# Fitting a nanobody to a GreA/GreB domain protein

How can one binding surface suit greasy side chains, charged lysines and exposed backbone at once? That is the problem at this site on a bacterial transcription elongation factor GreA/GreB C-terminal domain-containing protein, where a lysine-rich helix lies beside strands and a short loop.

Target sequence: MERKFKMVDKSKVKSAFIKVLEKKREKLRKSVEKTREEAIGAPSSRQTWSDTSRYQSSRLADNIGSLLEETERILNNLRTLRLDRVGEVALGSLVKIEDRLNRDVKYYLVVSIGGGESILVNGQEITMMSVVAPLARALMGEKEGEVINLGDNSFQILEIF

Starting nanobody (VHH): QVQLVESGGGLVQAGGSLRLSCAASGSISDFNAVGWYRQAPGKQRELVAAIEFDDDINYADSVKGRFTLSRDNAKNTVYLQMNSLKPEDTAVYYCNVYDGKQYWGQGTQVTVSS

Folding the sequences together gives this model.
């Protein structure tokens, strides 16, 4: 358990997120293409299209398209994310945080957009945390060892990588 | 959403071998991680072996050189070949995938008698 924490590599973490999101992007791209084909109305012998069915398929294609665009924005931000170590929590920091209420330890990569995605790297779960998230706003600029209060919870910054 | 079915557990003498299989309902090449954990009575569940996003295999130190993780993407199945088994390998073995969160199988018992 302790050895996993010592082997965290920010470059590997960034690469893992990019790879996971590229897979998500490809799945979304294929889904948009398939759903738009259904919305146009296949000439196939199989089905009778109704106006409602075409409208529902077109709405779904637009919604999936918006998710695809969002995923691409997140990927672009990750690819250009600088990982330089600084002495405080900042964009591009990998932070180890203890929830002092339940003693849970979590790892976050601080990003500009794309909060909520989680991955496993060397057996350690790591979550992207956008700078607009309440916890991120409380952490920005803080240093190792500091205790941060957020509502009824408090959190300690155990390490900044 | 992801369903995992383990098989291959059983009773074996020390020094023996077993091969565990885990069939997944989704494409195993799409998961961030896939592998095996184990839990002995009264102990916490621990990693045994996992294939992660970069296709590296992460083995627990206690099983390195004895256990081999492999996969068959066409069958959506991952395998754990366990050689040179020891009584301390006795545990329930759980198939695990990570895809935004962890998904677990029901577990298969491995018992190694001395």
């Amino acid at each position: 358990m302790e050895r996993k924490f010592k082997m965290v590599d920010k470059s590997k973490v960034k690469s893992a997120f990019i790879k996971v999101l590229e897979k998500k992007r490809e799945k979304l791209r294929k889904s948009v293409e398939k759903t738009r084909e259904e919305a146009i109305g296949a000439p196939s012998s199989r089905q009778t299209w109704s106006d409602t069915s075409r409208y529902q398929s077109s709405r779904l294609a637009d919604n999936i398209g918006s998710l695809l665009e969002e995923t691409e924005r997140i990927l672009n931000n990750l690819r250009t994310l600088r990982l330089d170590r600084v002495g405080e929590v900042a964009l591009g920091s990998l932070v180890k945080i203890e929830d002092r209420l339940n003693r849970d330890v979590k790892y976050y990569l601080v990003v500009s957009i794309g909060g909520g995605e989680s991955i496993l790297v060397n057996g350690q779960e790591i979550t992207m945390m956008s700078v607009v998230a309440p916890l991120a706003r409380a952490l920005m600029g803080e240093k190792e060892g500091e205790v941060i209060n957020l509502g009824d919870n408090s959190f300690q910054i155990l390490e900044i990588f | 959403q992801v369903q995992l079915v383990e098989s291959g557990g059983g009773l074996v003498q020390a020094g023996g071998s077993l091969r565990l299989s885990c069939a997944a309902s989704g494409s195993i090449s799409d998961f961030n991680a896939v592998g095996w954990y184990r839990q002995a009575p009264g102990k916490q569940r621990e990693l045994v072996a996992a294939i992660e996003f970069d296709d590296d295999i992460n083995y627990a130190d206690s099983v390195k050189g004895r256990f081999t993780l492999s996969r068959d993407n066409a069958k959506n199945t991952v395998y754990l070949q366990m050689n040179s088994l020891k009584p301390e390998d006795t545990a329930v073995y759980y198939c695990n995938v990570y895809d935004g969160k962890q998904y677990w199988g029901q577990g298969t018992q491995v018992t190694v008698s001395s």

All structures here are computed rather than measured, as is every verdict on whether a replacement strengthens, weakens or preserves binding. Numbering runs sequentially along each chain and follows no antibody scheme. Replacements are always in the binder.

## Asn32Leu

Problem: Does CDR1 benefit from leucine in place of asparagine?

Solution: Asn32Leu comes out behind the starting design in the prediction, with no reliable pose. Asn32 hydrogen-bonds to the backbone of target Leu120. Leucine's side chain cannot, and in this setting perhaps nothing compensates.

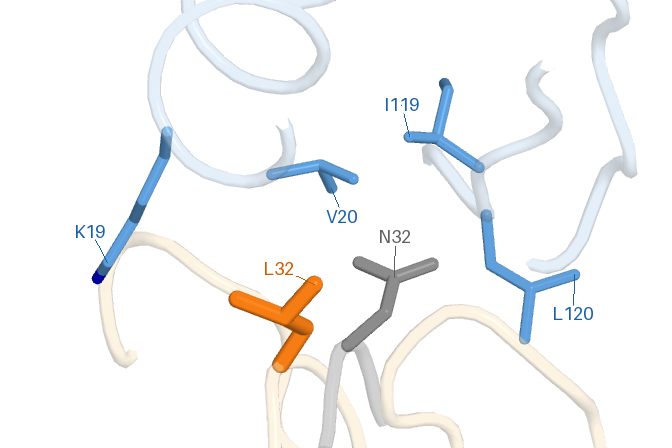
Asn32Leu, with the old side chain gray, the new one orange, and target Lys19, Val20, Ile119 and Leu120 blue. Only one of the repeated predictions is pictured each time, with dashes for its possible hydrogen bonds; only those that persist from model to model count as bonds in the text.

## Glu52Trp

Problem: What happens when a CDR2 glutamate becomes a bulky aromatic?

Solution: Glu52Trp is predicted to be harmful. Glu52 rests against target Val121 and hydrogen-bonds to the backbone of target Asn122 and Gly123. The mutant cannot be placed confidently, but tryptophan probably fails to replace the carboxylate as an acceptor.

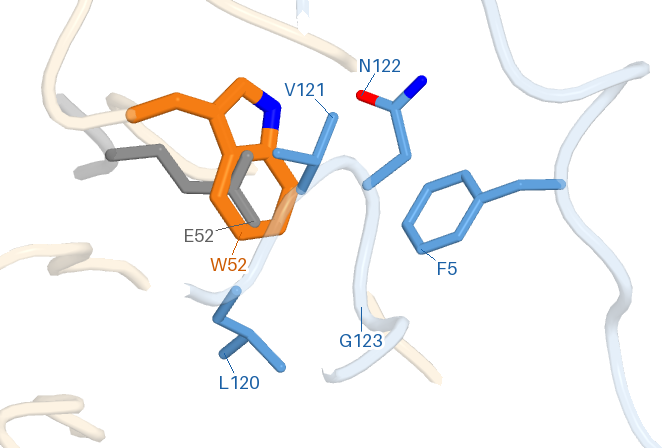
Glu52Trp beside target Val121, Asn122 and Gly123.

## Ser29Leu/Asn32Phe/Glu52Thr

Problem: Does a greasier CDR1 combine well with a shorter residue 52?

Solution: Ser29Leu/Asn32Phe/Glu52Thr underperforms in silico, and its pose is uncertain. All three original residues make hydrogen bonds, Ser29 through its backbone to target Lys23. Threonine may be too short to reach the target loop, though no replacement can be blamed individually.

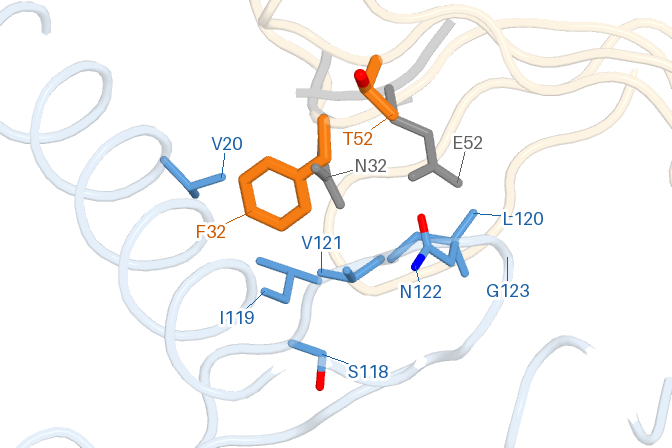
Asn32Phe and Glu52Thr laid onto the earlier pose, near target Val20 and Ser118 through Gly123.

## Asp30Tyr/Asn32Trp/Tyr98Val

Problem: What if CDR1 gains aromatics while CDR3 loses one?

Solution: Asp30Tyr/Asn32Trp/Tyr98Val is inferior by the score and yields no trustworthy pose. Asp30 only grazes target Lys23, but Tyr98 covers target Ser118, Ile119 and Leu120 and hydrogen-bonds to target Glu125. Lost coverage or crowding in CDR1 could be responsible.

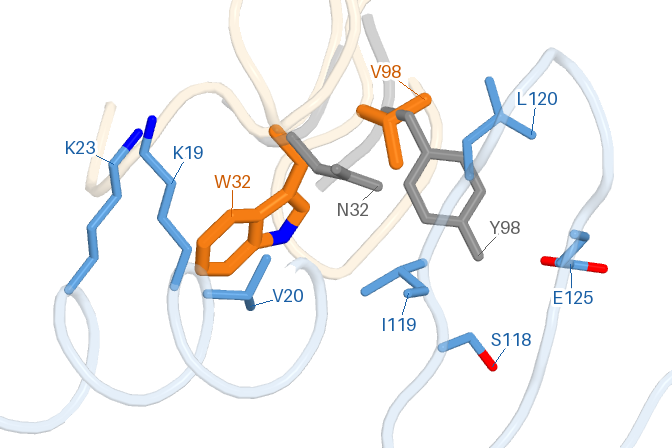
Tyr98Val and Asn32Trp laid onto the earlier pose, near target Val20, Ile119, Leu120 and Glu125.

## Ala33Leu

Problem: Does a larger hydrophobic residue suit position 33 in CDR1?

Solution: Ala33Leu is predicted to be deleterious. Alanine already touches target Leu120, so leucine may not fit, although there is no dependable pose to confirm this.

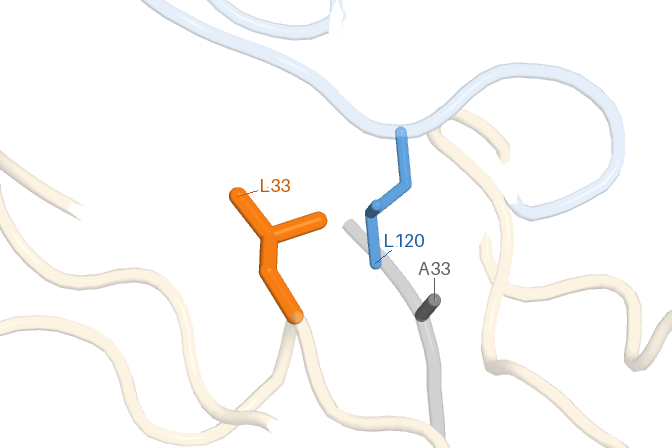
Ala33Leu beside target Leu120.

## Glu52Leu

Problem: Can leucine stand in for the similarly sized glutamate?

Solution: Glu52Leu comes out behind in the prediction, without a settled pose. Leucine could plausibly touch target Val121 but offers the loop backbone no hydrogen bonds. The starting sequence remains the best design so far.

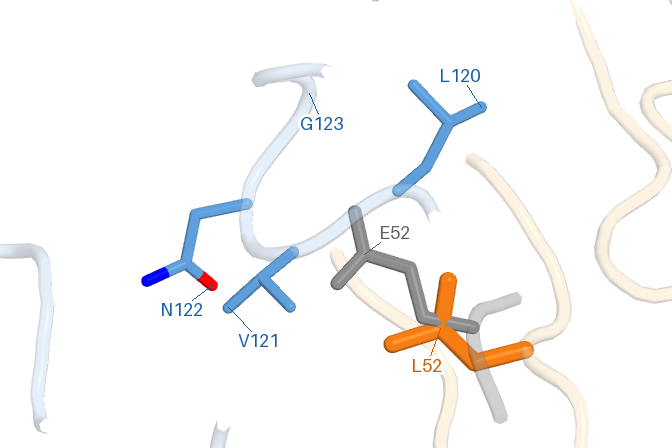
Glu52Leu beside target Leu120 through Gly123.

## Gln102Arg

Problem: What does a longer, positive side chain do in CDR3?

Solution: Gln102Arg outperforms the start in silico and is carried forward. Glutamine merely brushes target Leu120, whereas arginine lies against it, as binder Asn32 now does too. Better burial of that leucine may explain the gain.

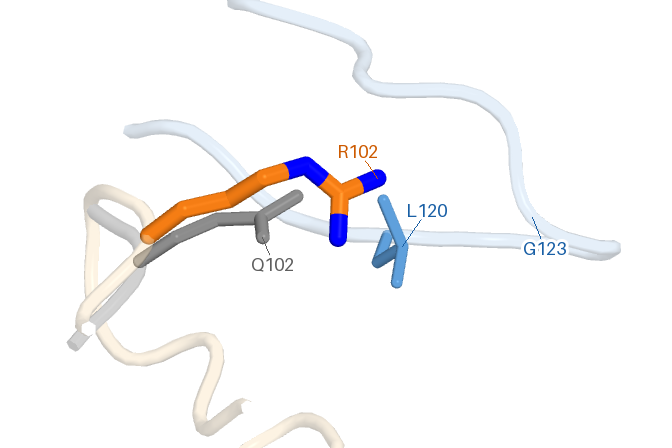
Gln102Arg beside target Leu120 and Gly123.

## Phe53Trp/Arg102Gln

Problem: How does a larger CDR2 ring fare with glutamine restored at 102?

Solution: Phe53Trp/Arg102Gln is superior by the score and becomes the best design so far. Like phenylalanine, Trp53 contacts target Lys12 and Ala16, but it exchanges a backbone hydrogen bond to target Lys19 for packing. Gln102 hydrogen-bonds to target Glu125. Binder Asn32 leaves target Ile119 and Leu120 for Val20, while binder Leu47 and Glu52 gain contacts. Neither replacement can be credited from this comparison alone.

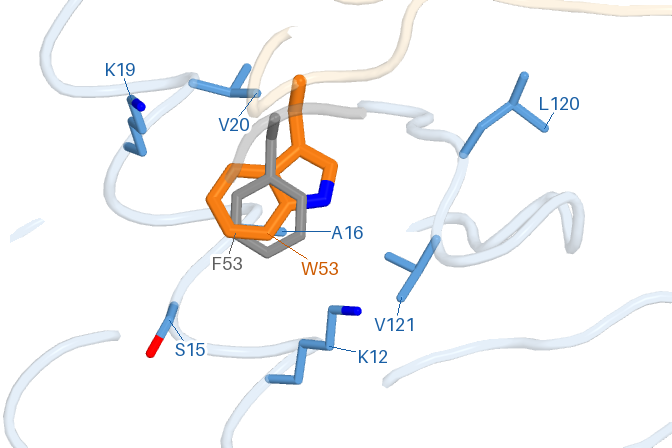
Phe53Trp beside target Lys12, Ser15, Ala16 and Lys19.

## Gln102Arg with Trp53

Problem: What does arginine at 102 do alongside Trp53?

Solution: Here Gln102Arg is predicted to be strongly deleterious, so Gln102 stays. Arginine gives up the bond to target Glu125, contacts target Leu120 and hydrogen-bonds to the backbone of target Gly123. Binder Asn32 regains its strand contacts, but binder Leu47, Glu52 and Asn58 lose packing around the target loop, which may outweigh the gains. A replacement's effect can reverse with its surroundings.

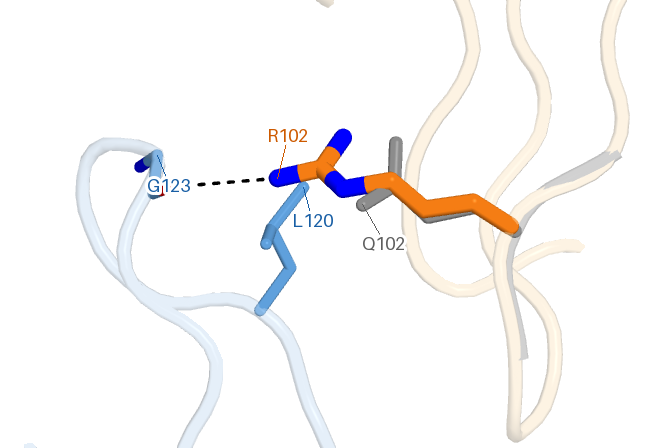
Gln102Arg near target Leu120 and Gly123, with the old binder laid onto the new pose.

## Tyr98Met

Problem: Can flexible methionine replace a CDR3 ring?

Solution: Tyr98Met is predicted to be beneficial and is kept. Methionine retains contact with target Ser118, Ile119 and Glu125, though not Leu120. Binder Asn32 recovers its bond to target Leu120, and the backbone of binder Asp30 bonds to target Lys23. A slimmer side chain may let CDR1 settle more comfortably.

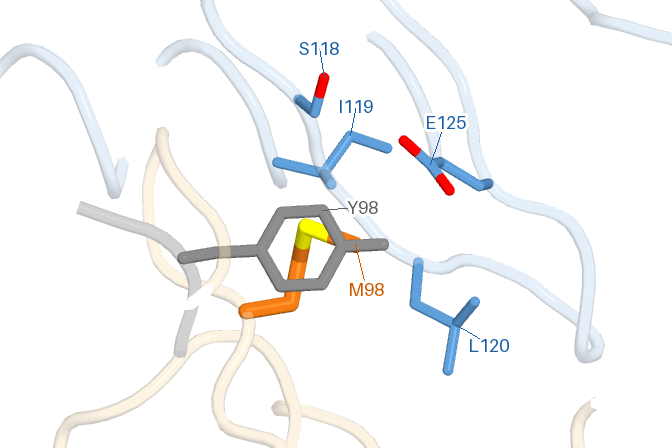
Tyr98Met beside target Ser118, Ile119, Leu120 and Glu125.

## Asp30Glu

Problem: Does lengthening this CDR1 acid matter?

Solution: Asp30Glu is predicted to be neutral and is not adopted. Both residues bond to target Lys23 through their backbone, which presumably makes side-chain length unimportant.

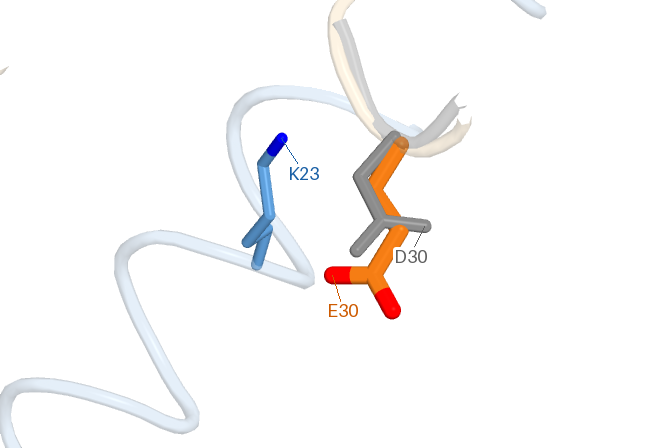
Asp30Glu beside target Lys23.

## Gln102Arg with Trp53 and Met98

Problem: How does arginine fare once Met98 is present?

Solution: This time Gln102Arg is about level by the score, and Gln102 stays. A salt bridge to target Glu125 replaces the hydrogen bond. The cost of stripping water from both charges may offset their attraction.

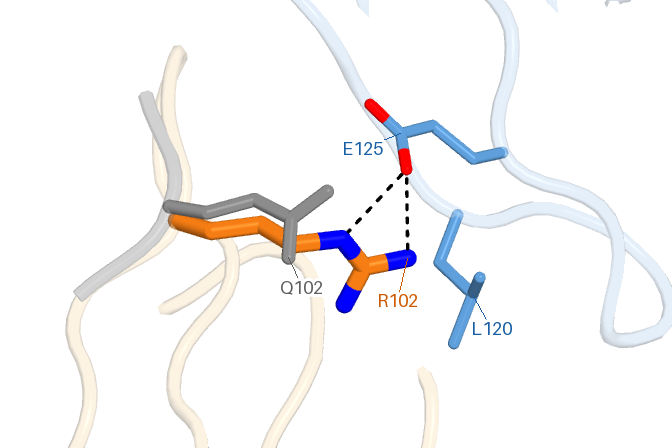
Gln102Arg beside target Leu120 and Glu125.

## Asn58Val/Gly100Phe

Problem: What follows from adding hydrophobic side chains to CDR2 and CDR3?

Solution: Asn58Val/Gly100Phe underperforms in silico and is dropped. Val58 still touches target Asn122 but loses Gly123. Phe100 reaches target Lys24 but lacks glycine's backbone-to-backbone hydrogen bond with target Ser118. The salt bridge from binder Asp54 to target Lys12 also disappears, as does binder Asn32's hydrogen bond. The new packing probably cannot repay these polar losses.

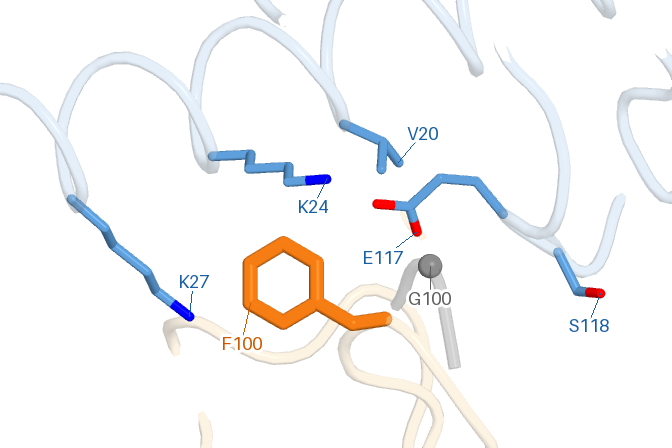
Gly100Phe near target Val20, Lys24, Lys27 and Ser118.

## Asp30Leu/Glu52Leu

Problem: Can leucines replace acids in both CDR1 and CDR2?

Solution: Asp30Leu/Glu52Leu comes out far behind in the prediction, with no credible pose. In the best design so far, Glu52 adds a salt bridge with target Lys12 to its loop hydrogen bonds. Losing these is the likelier cause, given the earlier Glu52Leu mutant, though Asp30Leu may contribute.

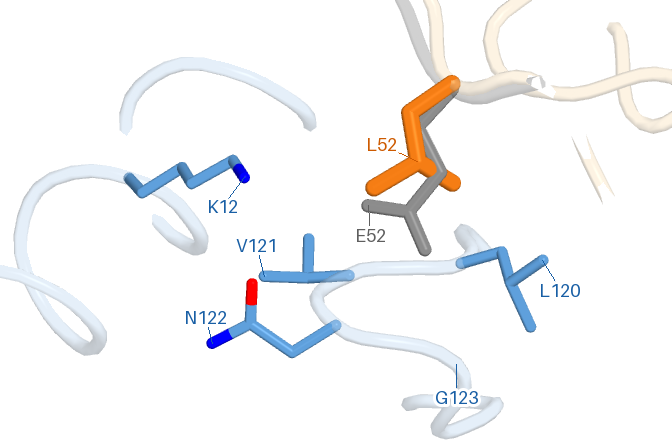
Glu52Leu laid onto the earlier pose, near target Lys12 and Leu120 through Gly123.

## Asn32Leu/Ala33Thr/Trp53Phe

Problem: How do leucine and threonine in CDR1 combine with phenylalanine restored at 53?

Solution: Asn32Leu/Ala33Thr/Trp53Phe comes out ahead in the prediction and is carried forward. Residue 32 trades its strand contacts for packing against Lys19, Val20 and Lys23 of the target helix, where the lysines' hydrocarbon stems can suit leucine. Thr33 maintains contact with target Leu120, and Phe53 stays on the helix, adding a backbone hydrogen bond to target Lys19. Since Asn32Leu alone is predicted to harm the starting design, it may need support from Thr33 or Met98.

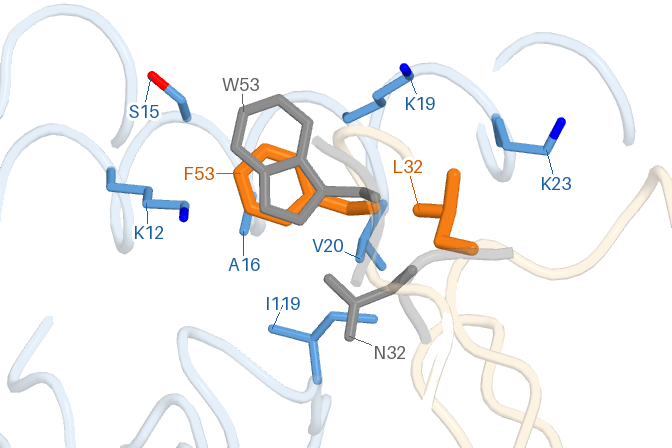
Trp53Phe and Asn32Leu beside target Lys12, Ala16, Lys19, Val20 and Lys23.

## Thr33Glu/Tyr59Phe/Asp99His

Problem: What comes of glutamate in CDR1, phenylalanine in CDR2 and histidine in CDR3?

Solution: Thr33Glu/Tyr59Phe/Asp99His is predicted to be very harmful and is discarded. Glu33 gains a hydrogen bond to the backbone of target Leu120, but the pose shifts, and binder Leu47 and Glu52 lose contact with that leucine. Residue 59 makes no lasting contact in either form, and His99 loses aspartate's faint contacts with target Val20 and Lys27. A long, charged residue 33 is a plausible but unproven cause.

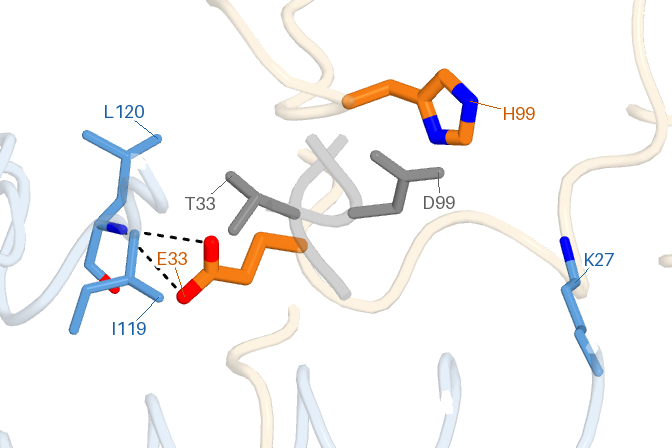
Thr33Glu and Asp99His near target Lys27, Ile119 and Leu120.

## What this target wants

The best design overall carries Asn32Leu/Ala33Thr/Tyr98Met and comes out far ahead of the start in the prediction, with a confidently modelled interface.

Final sequence: QVQLVESGGGLVQAGGSLRLSCAASGSISDFLTVGWYRQAPGKQRELVAAIEFDDDINYADSVKGRFTLSRDNAKNTVYLQMNSLKPEDTAVYYCNVMDGKQYWGQGTQVTVSS

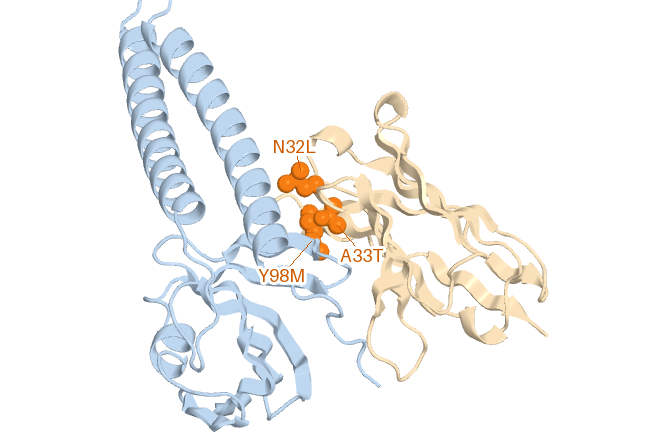
The whole final complex, with the target pale blue, the binder pale orange and side chains that differ from the start as orange spheres.

At the target loop, the predictions favor binder Glu52, hydrogen-bonded to the backbone of target Asn122 and Gly123. Along the helix, they favor an aromatic at binder position 53 and, in the company of Thr33 and Met98, leucine at 32. Binder Asp54 and Asp56 pair with target Lys12.

On the strands, the favored design surrounds target Leu120 with the binder's compact Thr33, flexible Met98 and framework Leu47. Binder Gly100 pairs backbones with target Ser118, and binder Gln102 bonds to target Glu125.

The predictions argue against removing the acid at binder position 52 or placing long side chains at 33 and, less certainly, against bulk at 100. Arginine at 102 depends so heavily on its surroundings that it needs retesting in each new design.